# Lab notebook: a minibinder for a DUF5050 domain

The target is a DUF5050 domain-containing protein from *Lachnoclostridium phytofermentans*; the sequence used may be one domain of it. The binder is a 67-residue helical minibinder.

Target: MIATDLPLTEEYGYLIRYFIYKDKILYIDEKDNNKIYIMNNDGTEKKELIDINVESMLISEDGTIYTVSRTFEEGMIIQTFNMDGEQLKTILSGRRYNYQLLGLVDDYIYYYDDQGEGNGETGRIKIDGTGNEILGIKLEE
Starting binder: MRKREKLLLQTIVVAMFAEGPGKPTKEEIAEKFKKAGYPDDYIAKLVKAAENMSDEEFEELKEILSR

The predicted pose of the binder on its target:
Amino acid sequence: MIATDLPLTEEYGYLIRYFIYKDKILYIDEKDNNKIYIMNNDGTEKKELIDINVESMLISEDGTIYTVSRTFEEGMIIQTFNMDGEQLKTILSGRRYNYQLLGLVDDYIYYYDDQGEGNGETGRIKIDGTGNEILGIKLEE
Amino acid sequence: MRKREKLLLQTIVVAMFAEGPGKPTKEEIAEKFKKAGYPDDYIAKLVKAAENMSDEEFEELKEILSR
């Protein structure tokens, strides 16, 4: 049984606010600075997992948590965590705009660089921080 | 509206471009994203967006995203 009070994607501009991973749900709690919390699938045993201000999250099949967050000191940050909430690596930092994570394929993170007013572009970067490139997708020219 | 639809289509293609030729069915999309733990309401939006994606559009996105 899945918890019934989870944040709906439509209420957050089509941003994904939770993922189910095995017997757990990880969610971004706007009432607590957009920290990532973890709980059982039935909504019990909620606890803080990752104390950063998360704008976007994806979870890989192996349980690596990919996040986009922002701090005053470092700007936008892409980093990864394990399911115990321990940081594994920082992939990218210091960007002006927030990225929206689109997917994980092989060793690539695909993202949308949302610059507002519909002017964003899709890109990808490898998990080792190399190969960052804009792919230049124009679907309705 | 069209920006969100474009992002949903790209999300589908990123997840599915290695799955073989042709645009995936809505059942294949739903199964893939549900197994990956995506919220049901987001999956519904992916399926809805895919109803309007042509085979040509899928292949065009696949060529760009998988290059």

Structures and binding outcomes alike are computed by a model, and nothing here is measured.

The target site combines strands and loops. Its greasy and aromatic surface includes I16, F19, L102, V105, Y110, Y112, I137 and L139, with polar or charged residues such as T9, E10, D114, T122, R124 and E133 around it. In the starting binder, helix 1 lies across much of this surface: L7 packs on Y112, L8 on Y14, V14 on G103 and Y110, and F17 on V105. The loop at 37-39 and the start of helix 3 cover T9, I16, Y18 and F19. The end of helix 4 meets Y110, R124, L135 and I137.

Each step applies its edits to the running best, which at first is the starting binder.

## 1. K6F/G37E/K45N

Relative to the running best, K6F/G37E/K45N is predicted to bind worse. In the running best, binder K6 on helix 1 packs on target L139, G37 in the loop shares a backbone-to-backbone hydrogen bond with I20, and K45 on helix 3 packs on E10 and Y14 and forms a salt bridge with E10. After the edits F6 has no steady contact. E37 packs on I20 and Y21, and its side chain hydrogen-bonds to the backbone of K22. N45 reaches the backbone of G13 instead. The pose shifts, and K3, Q10 and F17 lose packing on Y112, I137 and V105. Neutral asparagine cannot keep the charge pairing with E10, which may contribute, but the three edits are not separated. The running best is unchanged.

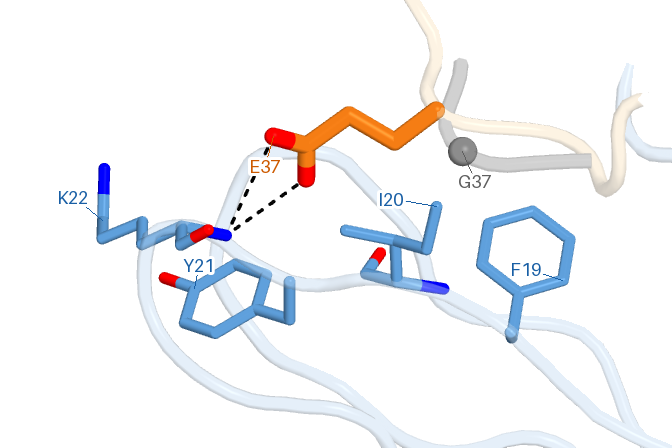
Close-up of G37E with target residues F19, I20, Y21 and K22; the old side chain is gray, the new one orange and the target blue. Here and below, any dashes link polar atoms that lie close in one sampled model; some don't hold up in repeat predictions, and the text doesn't count them.

## 2. Y42L

Y42L is likely, relative to the running best, detrimental to predicted binding of the target. Binder Y42 sits on helix 3 and packs on target T9 and I16; L42 keeps only I16. The pose shifts as well. K3 loses both its packing on Y112 and its salt bridge with D114, and R4 trades its packing on Y14 for a hydrogen bond to the backbone of G118. E5 and L7 pick up Y14 and I137. A plausible reason for the loss is that leucine is smaller than tyrosine and has no aromatic ring, so it covers less of this patch. The running best stays as it is.

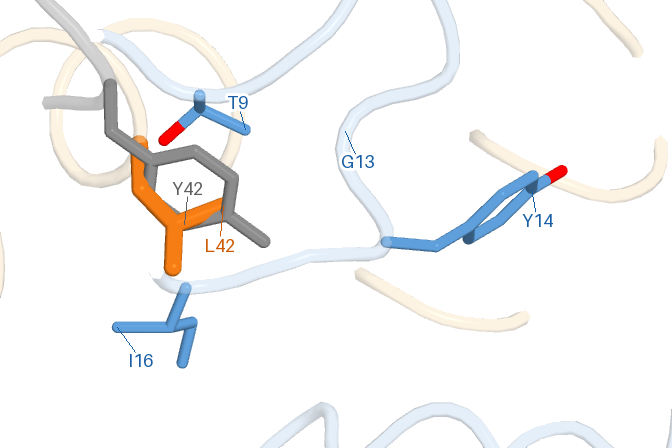
Close-up of Y42L with target residues T9, G13, Y14 and I16.

## 3. L7I/P39Q/I64V

As a result of L7I/P39Q/I64V, predicted affinity toward the target is neither gained nor lost. Two of the edits swap one greasy side chain for another: I7 on helix 1 still packs on target Y112, and V64 on helix 4 still packs on L135 and I137. The larger change is in the loop, where P39 packs on I16 and Y18. Q39 keeps Y18, gives up I16, and hydrogen-bonds through its side chain to the backbones of P7, R17 and Y18. These polar contacts may offset the lost greasy one, though only the net effect of the three edits is known. The running best is not replaced.

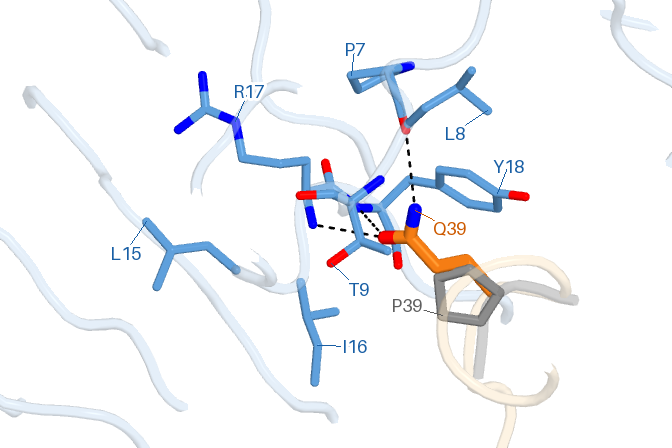
Close-up of P39Q with target residues P7, L8, T9, L15, I16, R17 and Y18.

## 4. K6E

Relative to the running best, K6E is predicted to bind about the same. K6 on helix 1 packs on target L139, while E6 holds no steady contact. The pose shifts around it: E5 now packs on Y14, L7 on I137 and L8 on L102, while K3 leaves Y112 and D114 and R4 leaves Y14. The gains and losses seem to balance, which suggests that the K6 contact with L139 matters little here. The running best carries on with K6.

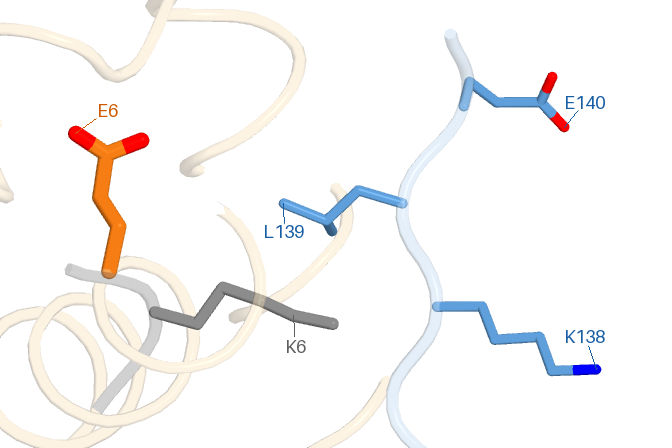
Close-up of K6E with target residues K138, L139 and E140.

## 5. L8K/A36G/Y42K

L8K/A36G/Y42K is likely, relative to the running best, strongly detrimental to predicted binding of the target. Beforehand, L8 on helix 1 packs on target Y14, A36 on helix 2 only grazes F19 and I20, and Y42 on helix 3 packs on T9 and I16. Afterwards the model settles on no reliable binding pose, so there are no new contacts to read. Y42K puts a charged chain where an aromatic ring covered I16, which may hurt, but the contacts cannot divide the loss among the three edits. The running best is kept.

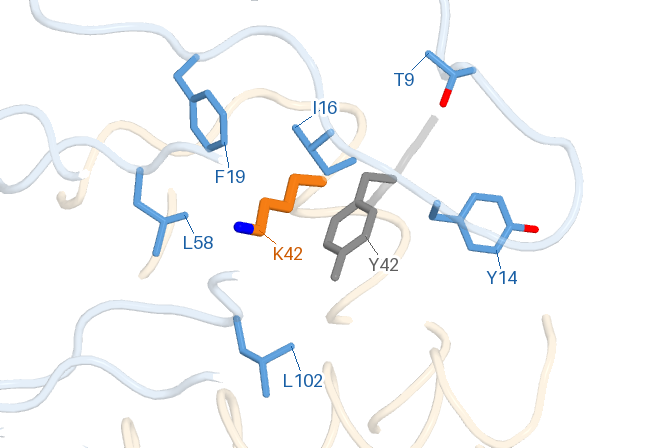
Close-up of Y42K with target residues T9, Y14, I16, F19, L58 and L102.

## 6. K3V/Y38F/P39T

As a result of K3V/Y38F/P39T, predicted affinity toward the target is lost, by a large margin. K3 on helix 1 packs on target Y112 and pairs with the acidic D114. In the loop, Y38 packs on I16 and F19, and P39 on I16 and Y18. With all three edits in place, the predicted pose is again too uncertain to interpret. Valine certainly cannot form the salt bridge with D114, yet that alone need not explain so large a drop, and no single edit can be blamed. The running best is unchanged.

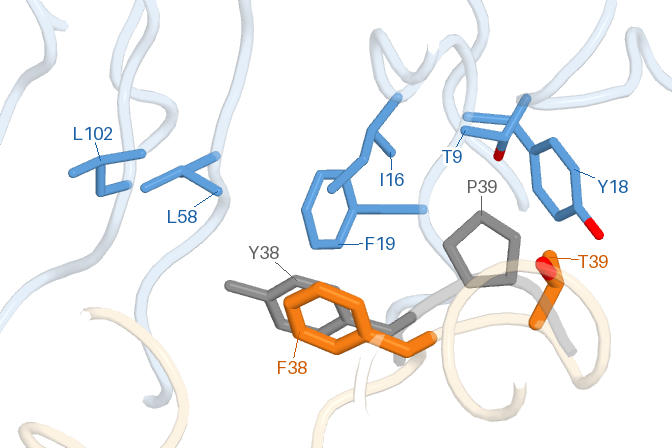
Close-up of Y38F and P39T, with the variant laid onto the earlier design's pose, and target residues T9, I16, Y18, F19, L58 and L102.

## 7. R67F

Relative to the running best, R67F is predicted to bind much worse. R67 is the binder's last residue, just past helix 4. Its backbone hydrogen-bonds to target R124 and its side chain packs on L135. F67 has no steady contact. The damage reaches other residues: L65 loses its backbone hydrogen bonds to Y110 and R124, and K3 loses Y112, while K45 gains only packing on T9. One inference is that a bulky, uncharged ring suits this partly polar edge poorly. The running best keeps R67.

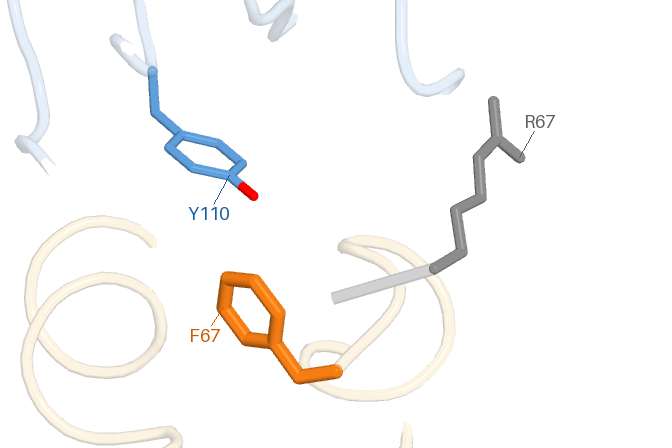
Close-up of R67F, with the old binder laid onto the new pose, and target residue Y110.

## 8. I64F

I64F is likely, relative to the running best, neutral for predicted binding of the target. I64 on helix 4 packs on target L135 and I137. F64 keeps L135, leaves I137, and spreads onto T122, G136 and K138. Elsewhere L7 gains L102, V14 gains V105, and R67 hydrogen-bonds to the backbone of L135, while Q10 and L61 both lose I137. The new side chain is still greasy, which probably helps it hold this surface despite its size. The running best stays in place.

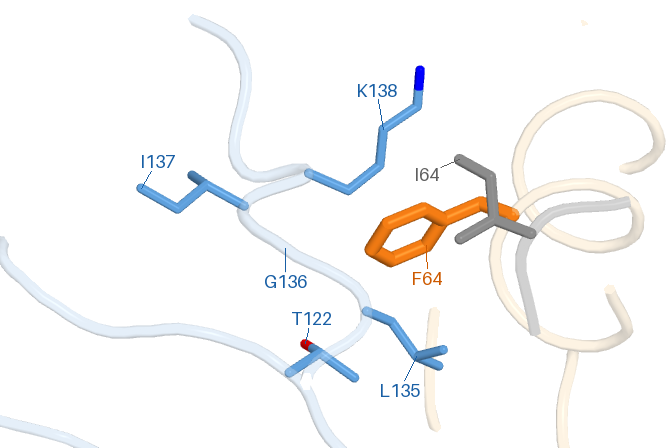
Close-up of I64F with target residues T122, L135, G136, I137 and K138.

## 9. K6E/V14I/P21K

As a result of K6E/V14I/P21K, predicted affinity toward the target is neither gained nor lost. E6 on helix 1 again has no steady contact in place of K6's packing on target L139. V14, also on helix 1, packs on G103 and Y110, but I14 holds neither firmly. P21, in the loop after helix 1, has no steady contact before or after becoming lysine. The pose shift and the contacts traded elsewhere match those of K6E alone in step 4, so V14I and P21K appear to add little in this setting. The running best is not replaced.

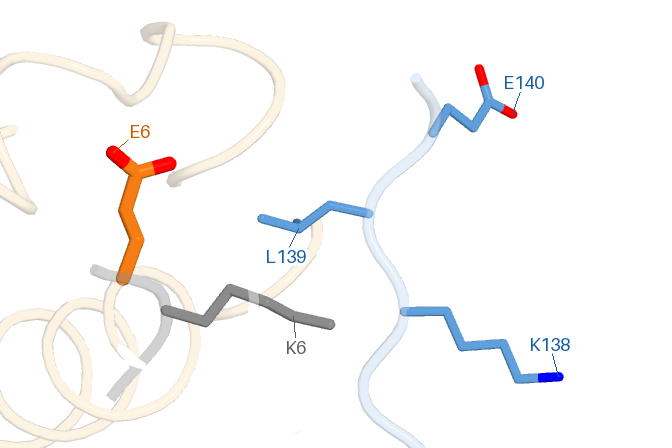
Close-up of K6E with target residues K138, L139 and E140.

## 10. F17H

Relative to the running best, F17H is predicted to bind worse. F17, near the end of helix 1, packs on target V105; H17 makes no steady contact. L65 also loses its backbone hydrogen bond to Y110, and R67 its backbone hydrogen bond to R124. Histidine is smaller and more polar than phenylalanine, so it is likely a weaker partner for greasy V105. The running best keeps F17.

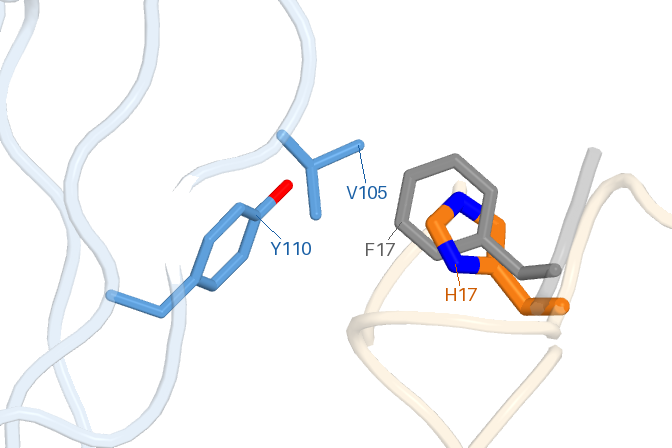
Close-up of F17H with target residues V105 and Y110.

## 11. Y38F/D41F/Y42H

Y38F/D41F/Y42H is likely, relative to the running best, strongly detrimental to predicted binding of the target. F38 in the loop keeps the packing of Y38 on target I16 and F19 and adds L58. On helix 3, D41 packs on L8 and T9 and hydrogen-bonds to T9, including its backbone; F41 only packs, on T9 and E10. H42 gives up T9 but keeps I16 and adds Y14. The pose shifts, and K3 loses Y112 and D114. Phenylalanine cannot replace the polar contacts of D41, which may be part of the loss, but the share of each edit is unknown. The running best is unchanged.

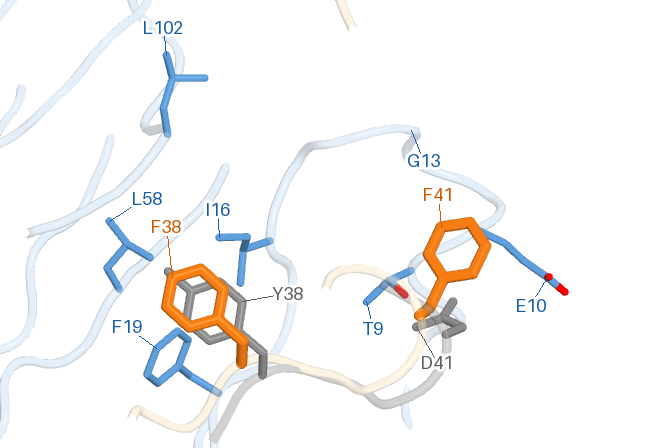
Close-up of Y38F and D41F with target residues T9, E10, G13, I16, F19, L58 and L102.

## 12. L8K

As a result of L8K, predicted affinity toward the target is gained. L8 on helix 1 packs only on target Y14. K8 packs on Y14, L102 and Y112, and its side chain hydrogen-bonds to Q100. The pose shifts, bringing L7 onto I137, L9 onto Y14 and T11 onto T122, at the cost of K3's contacts with Y112 and D114 and R4's packing on Y14. Lysine likely suits this spot because its long chain can rest on greasy and aromatic neighbors while its charged end meets a polar one. The same edit is part of the unfavorable trio in step 5, so the trouble there probably lies with A36G, Y42K or the combination. L8K is carried forward, and the running best now has K8.

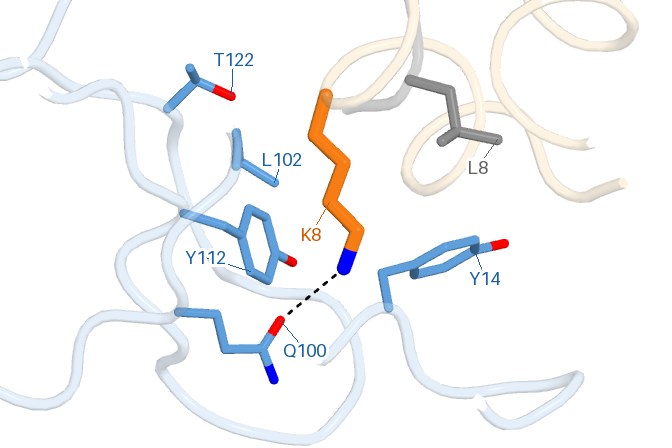
Close-up of L8K, with the old binder laid onto the new pose, and target residues Y14, Q100, L102, Y112 and T122.

## 13. E5D/I12F/L65V

Relative to the running best, E5D/I12F/L65V is predicted to bind better. On helix 1, E5 only grazes target Y14, while D5 packs on it. I12 packs on L102, G103 and Y110; F12 keeps the first two and exchanges Y110 for V105. On helix 4, V65 keeps the backbone hydrogen bond to R124 but loses the packing of L65 on L135, which I64 picks up. A15 loses V105 and Y38 loses L58. The larger aromatic ring of F12 may fill the greasy surface better, but the three edits arrive together and none can claim the gain. All three are carried forward into the running best.

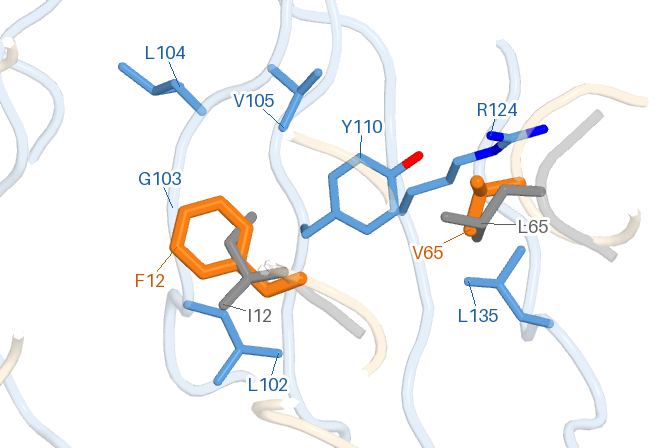
Close-up of I12F and L65V with target residues L102, G103, L104, V105, Y110, R124 and L135.

## 14. Y38I/E60Y/I64L

Y38I/E60Y/I64L is likely, relative to the running best, strongly detrimental to predicted binding of the target. Y38 in the loop packs on target I16, F19 and G103, and its side chain hydrogen-bonds to the backbone of L104. On helix 4, E60 grazes L139 and I64 packs on L135 and I137. None of the three replacements makes a steady contact. The pose shifts, D40 loses its backbone hydrogen bond to Y18, and D41 loses L8 and the backbone of T9. Isoleucine has neither the ring nor the hydroxyl of tyrosine, a likely handicap at 38, though the edits are not separated. The running best stays as it is.

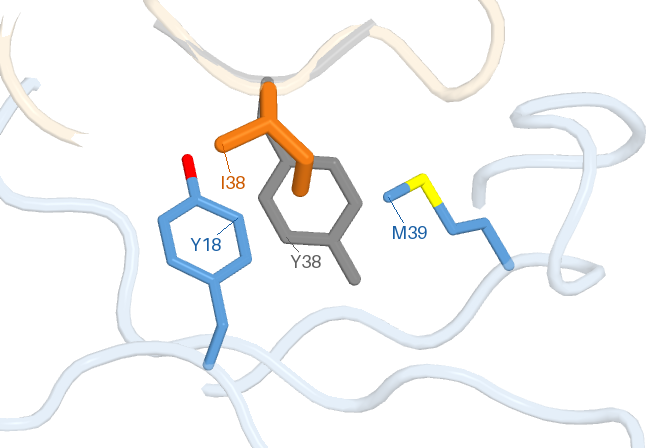
Close-up of Y38I, with the old binder laid onto the new pose, and target residues Y18 and M39.

## 15. L7F

As a result of L7F, predicted affinity toward the target is lost. L7 on helix 1 packs on target I137 and L139, and F7 packs on the same two residues. K3 even gains packing on E140, and R4 on L139. The contacts therefore do not explain the drop; the bulkier ring may simply fit less well. The running best keeps L7.

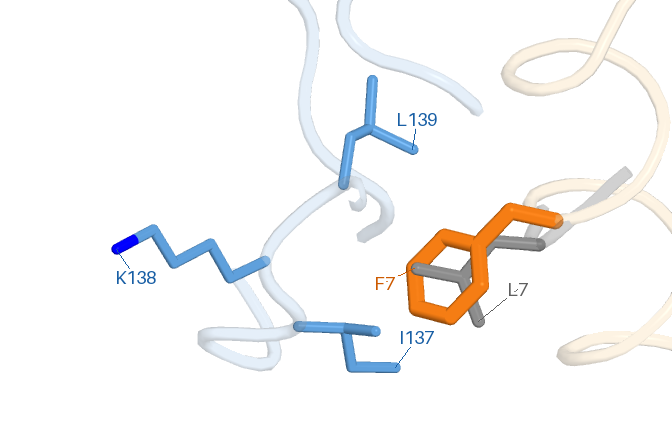
Close-up of L7F with target residues I137, K138 and L139.

## 16. R67K

Relative to the running best, R67K is predicted to bind about the same. R67 now does more than in the starting binder: besides its backbone hydrogen bond to target R124, its side chain forms a salt bridge with E133 and hydrogen-bonds to the backbone of L135, though it also sits near the like-charged R124. K67 merely grazes R124. Lysine keeps the positive charge, which may be why it is tolerated where phenylalanine, in step 7, is not. The running best retains R67.

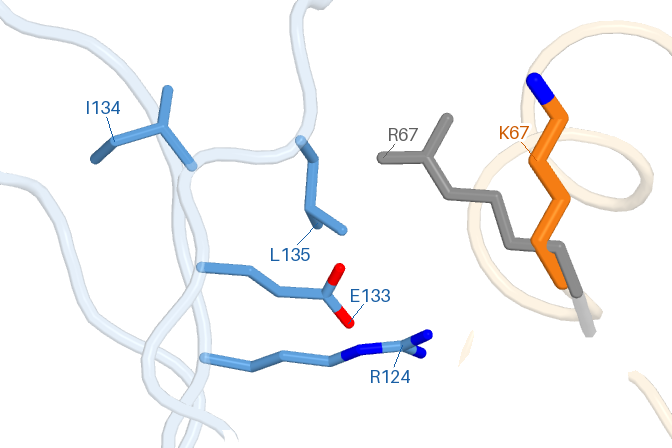
Close-up of R67K with target residues R124, E133, I134 and L135.

## 17. D41R

D41R is likely, relative to the running best, neutral for predicted binding of the target. D41 on helix 3 packs on target L8 and T9 and hydrogen-bonds to T9. R41 drops all of this and forms a salt bridge with E10. D40 loses its backbone hydrogen bond to Y18 and Y42 loses T9, while R4 gains a hydrogen bond to the backbone of G118 and Y38 gains L58. The new pairing of opposite charges probably helps offset the losses. The running best is not replaced.

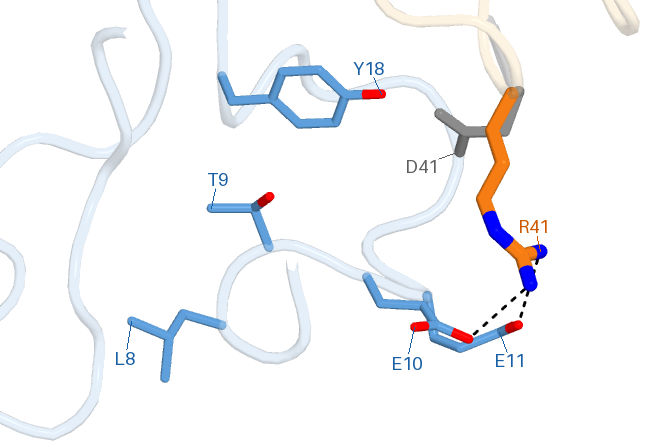
Close-up of D41R with target residues L8, T9, E10, E11 and Y18.

## 18. A36L

As a result of A36L, predicted affinity toward the target is neither gained nor lost. A36, on helix 2, only grazes target F19, I20 and I59. L36 packs on E61 instead. A greasy side chain gains little beside a charged residue, which may be why the extra bulk brings no benefit. The running best keeps A36.

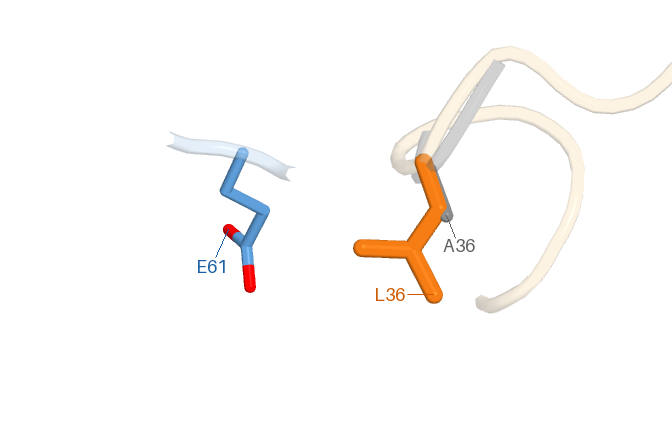
Close-up of A36L with target residue E61.

## 19. R2P/A15L/E60D

Relative to the running best, R2P/A15L/E60D is predicted to bind much worse. Position 2, ahead of helix 1, has no steady contact before or after. L15 on helix 1 packs on target Y110, just as A15 does. D60 on helix 4 loses E60's faint touch on L139. The clearer losses lie elsewhere: M16 leaves V105, I64 leaves L135, and V65 loses its backbone hydrogen bond to R124, gaining only packing on I137. The bulk of L15 may crowd the helix, but the contacts do not settle which edit is responsible. The running best is unchanged.

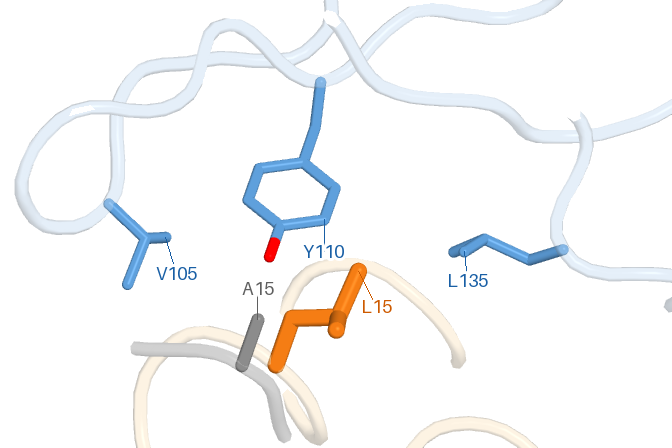
Close-up of A15L with target residues V105, Y110 and L135.

## Final design

The overall best is the design from step 13, which carries E5D/L8K/I12F/L65V. It is predicted to bind far better than the starting binder.

Final binder: MRKRDKLKLQTFVVAMFAEGPGKPTKEEIAEKFKKAGYPDDYIAKLVKAAENMSDEEFEELKEIVSR

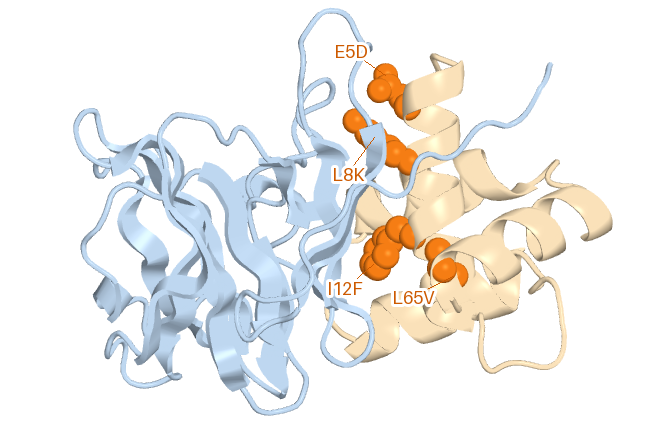
The whole final complex, with the target pale blue, the binder pale orange and the side chains that differ from the start shown as orange spheres.

## What this target wants from a binder

The predictions favor a helix 1 that is greasy where it crosses the strands, with one well-placed lysine. Position 8 has the clearest evidence: lysine alone improves on leucine in the model, reaching Y14, L102, Y112 and Q100. Position 7 favors leucine over phenylalanine. Phenylalanine at 12 belongs to a favorable trio, so its own share is unproven. Phenylalanine at 17 is favored over histidine in the starting binder, although F17 has no listed contact in the final one.

The patch around T9, I16 and F19 favors tyrosine at 42, where leucine alone is predicted to be worse. Tyrosine at 38 also looks worth keeping, since its replacements appear only in strongly unfavorable groups, but none is tested alone. Position 41 accepts aspartate or arginine, both able to make polar or charged contacts here; phenylalanine appears only in an unfavorable group.

At the helix 4 end, position 64 seems to want a greasy side chain: isoleucine and phenylalanine come out about equal, and valine is tolerated within a group. Leucine there appears only in a strongly unfavorable trio, so its own effect is unknown. Position 67 favors a positive charge, with arginine and lysine about equal and phenylalanine much worse.

Position 6 tolerates glutamate, and leucine at 36 brings no gain, so neither looks like a place to seek affinity, as far as the predictions go. The main things to avoid are shrinking Y42, putting a bulky ring at 7 or 67, and changing several contact residues at once, which can cost the predicted pose and hides the cause.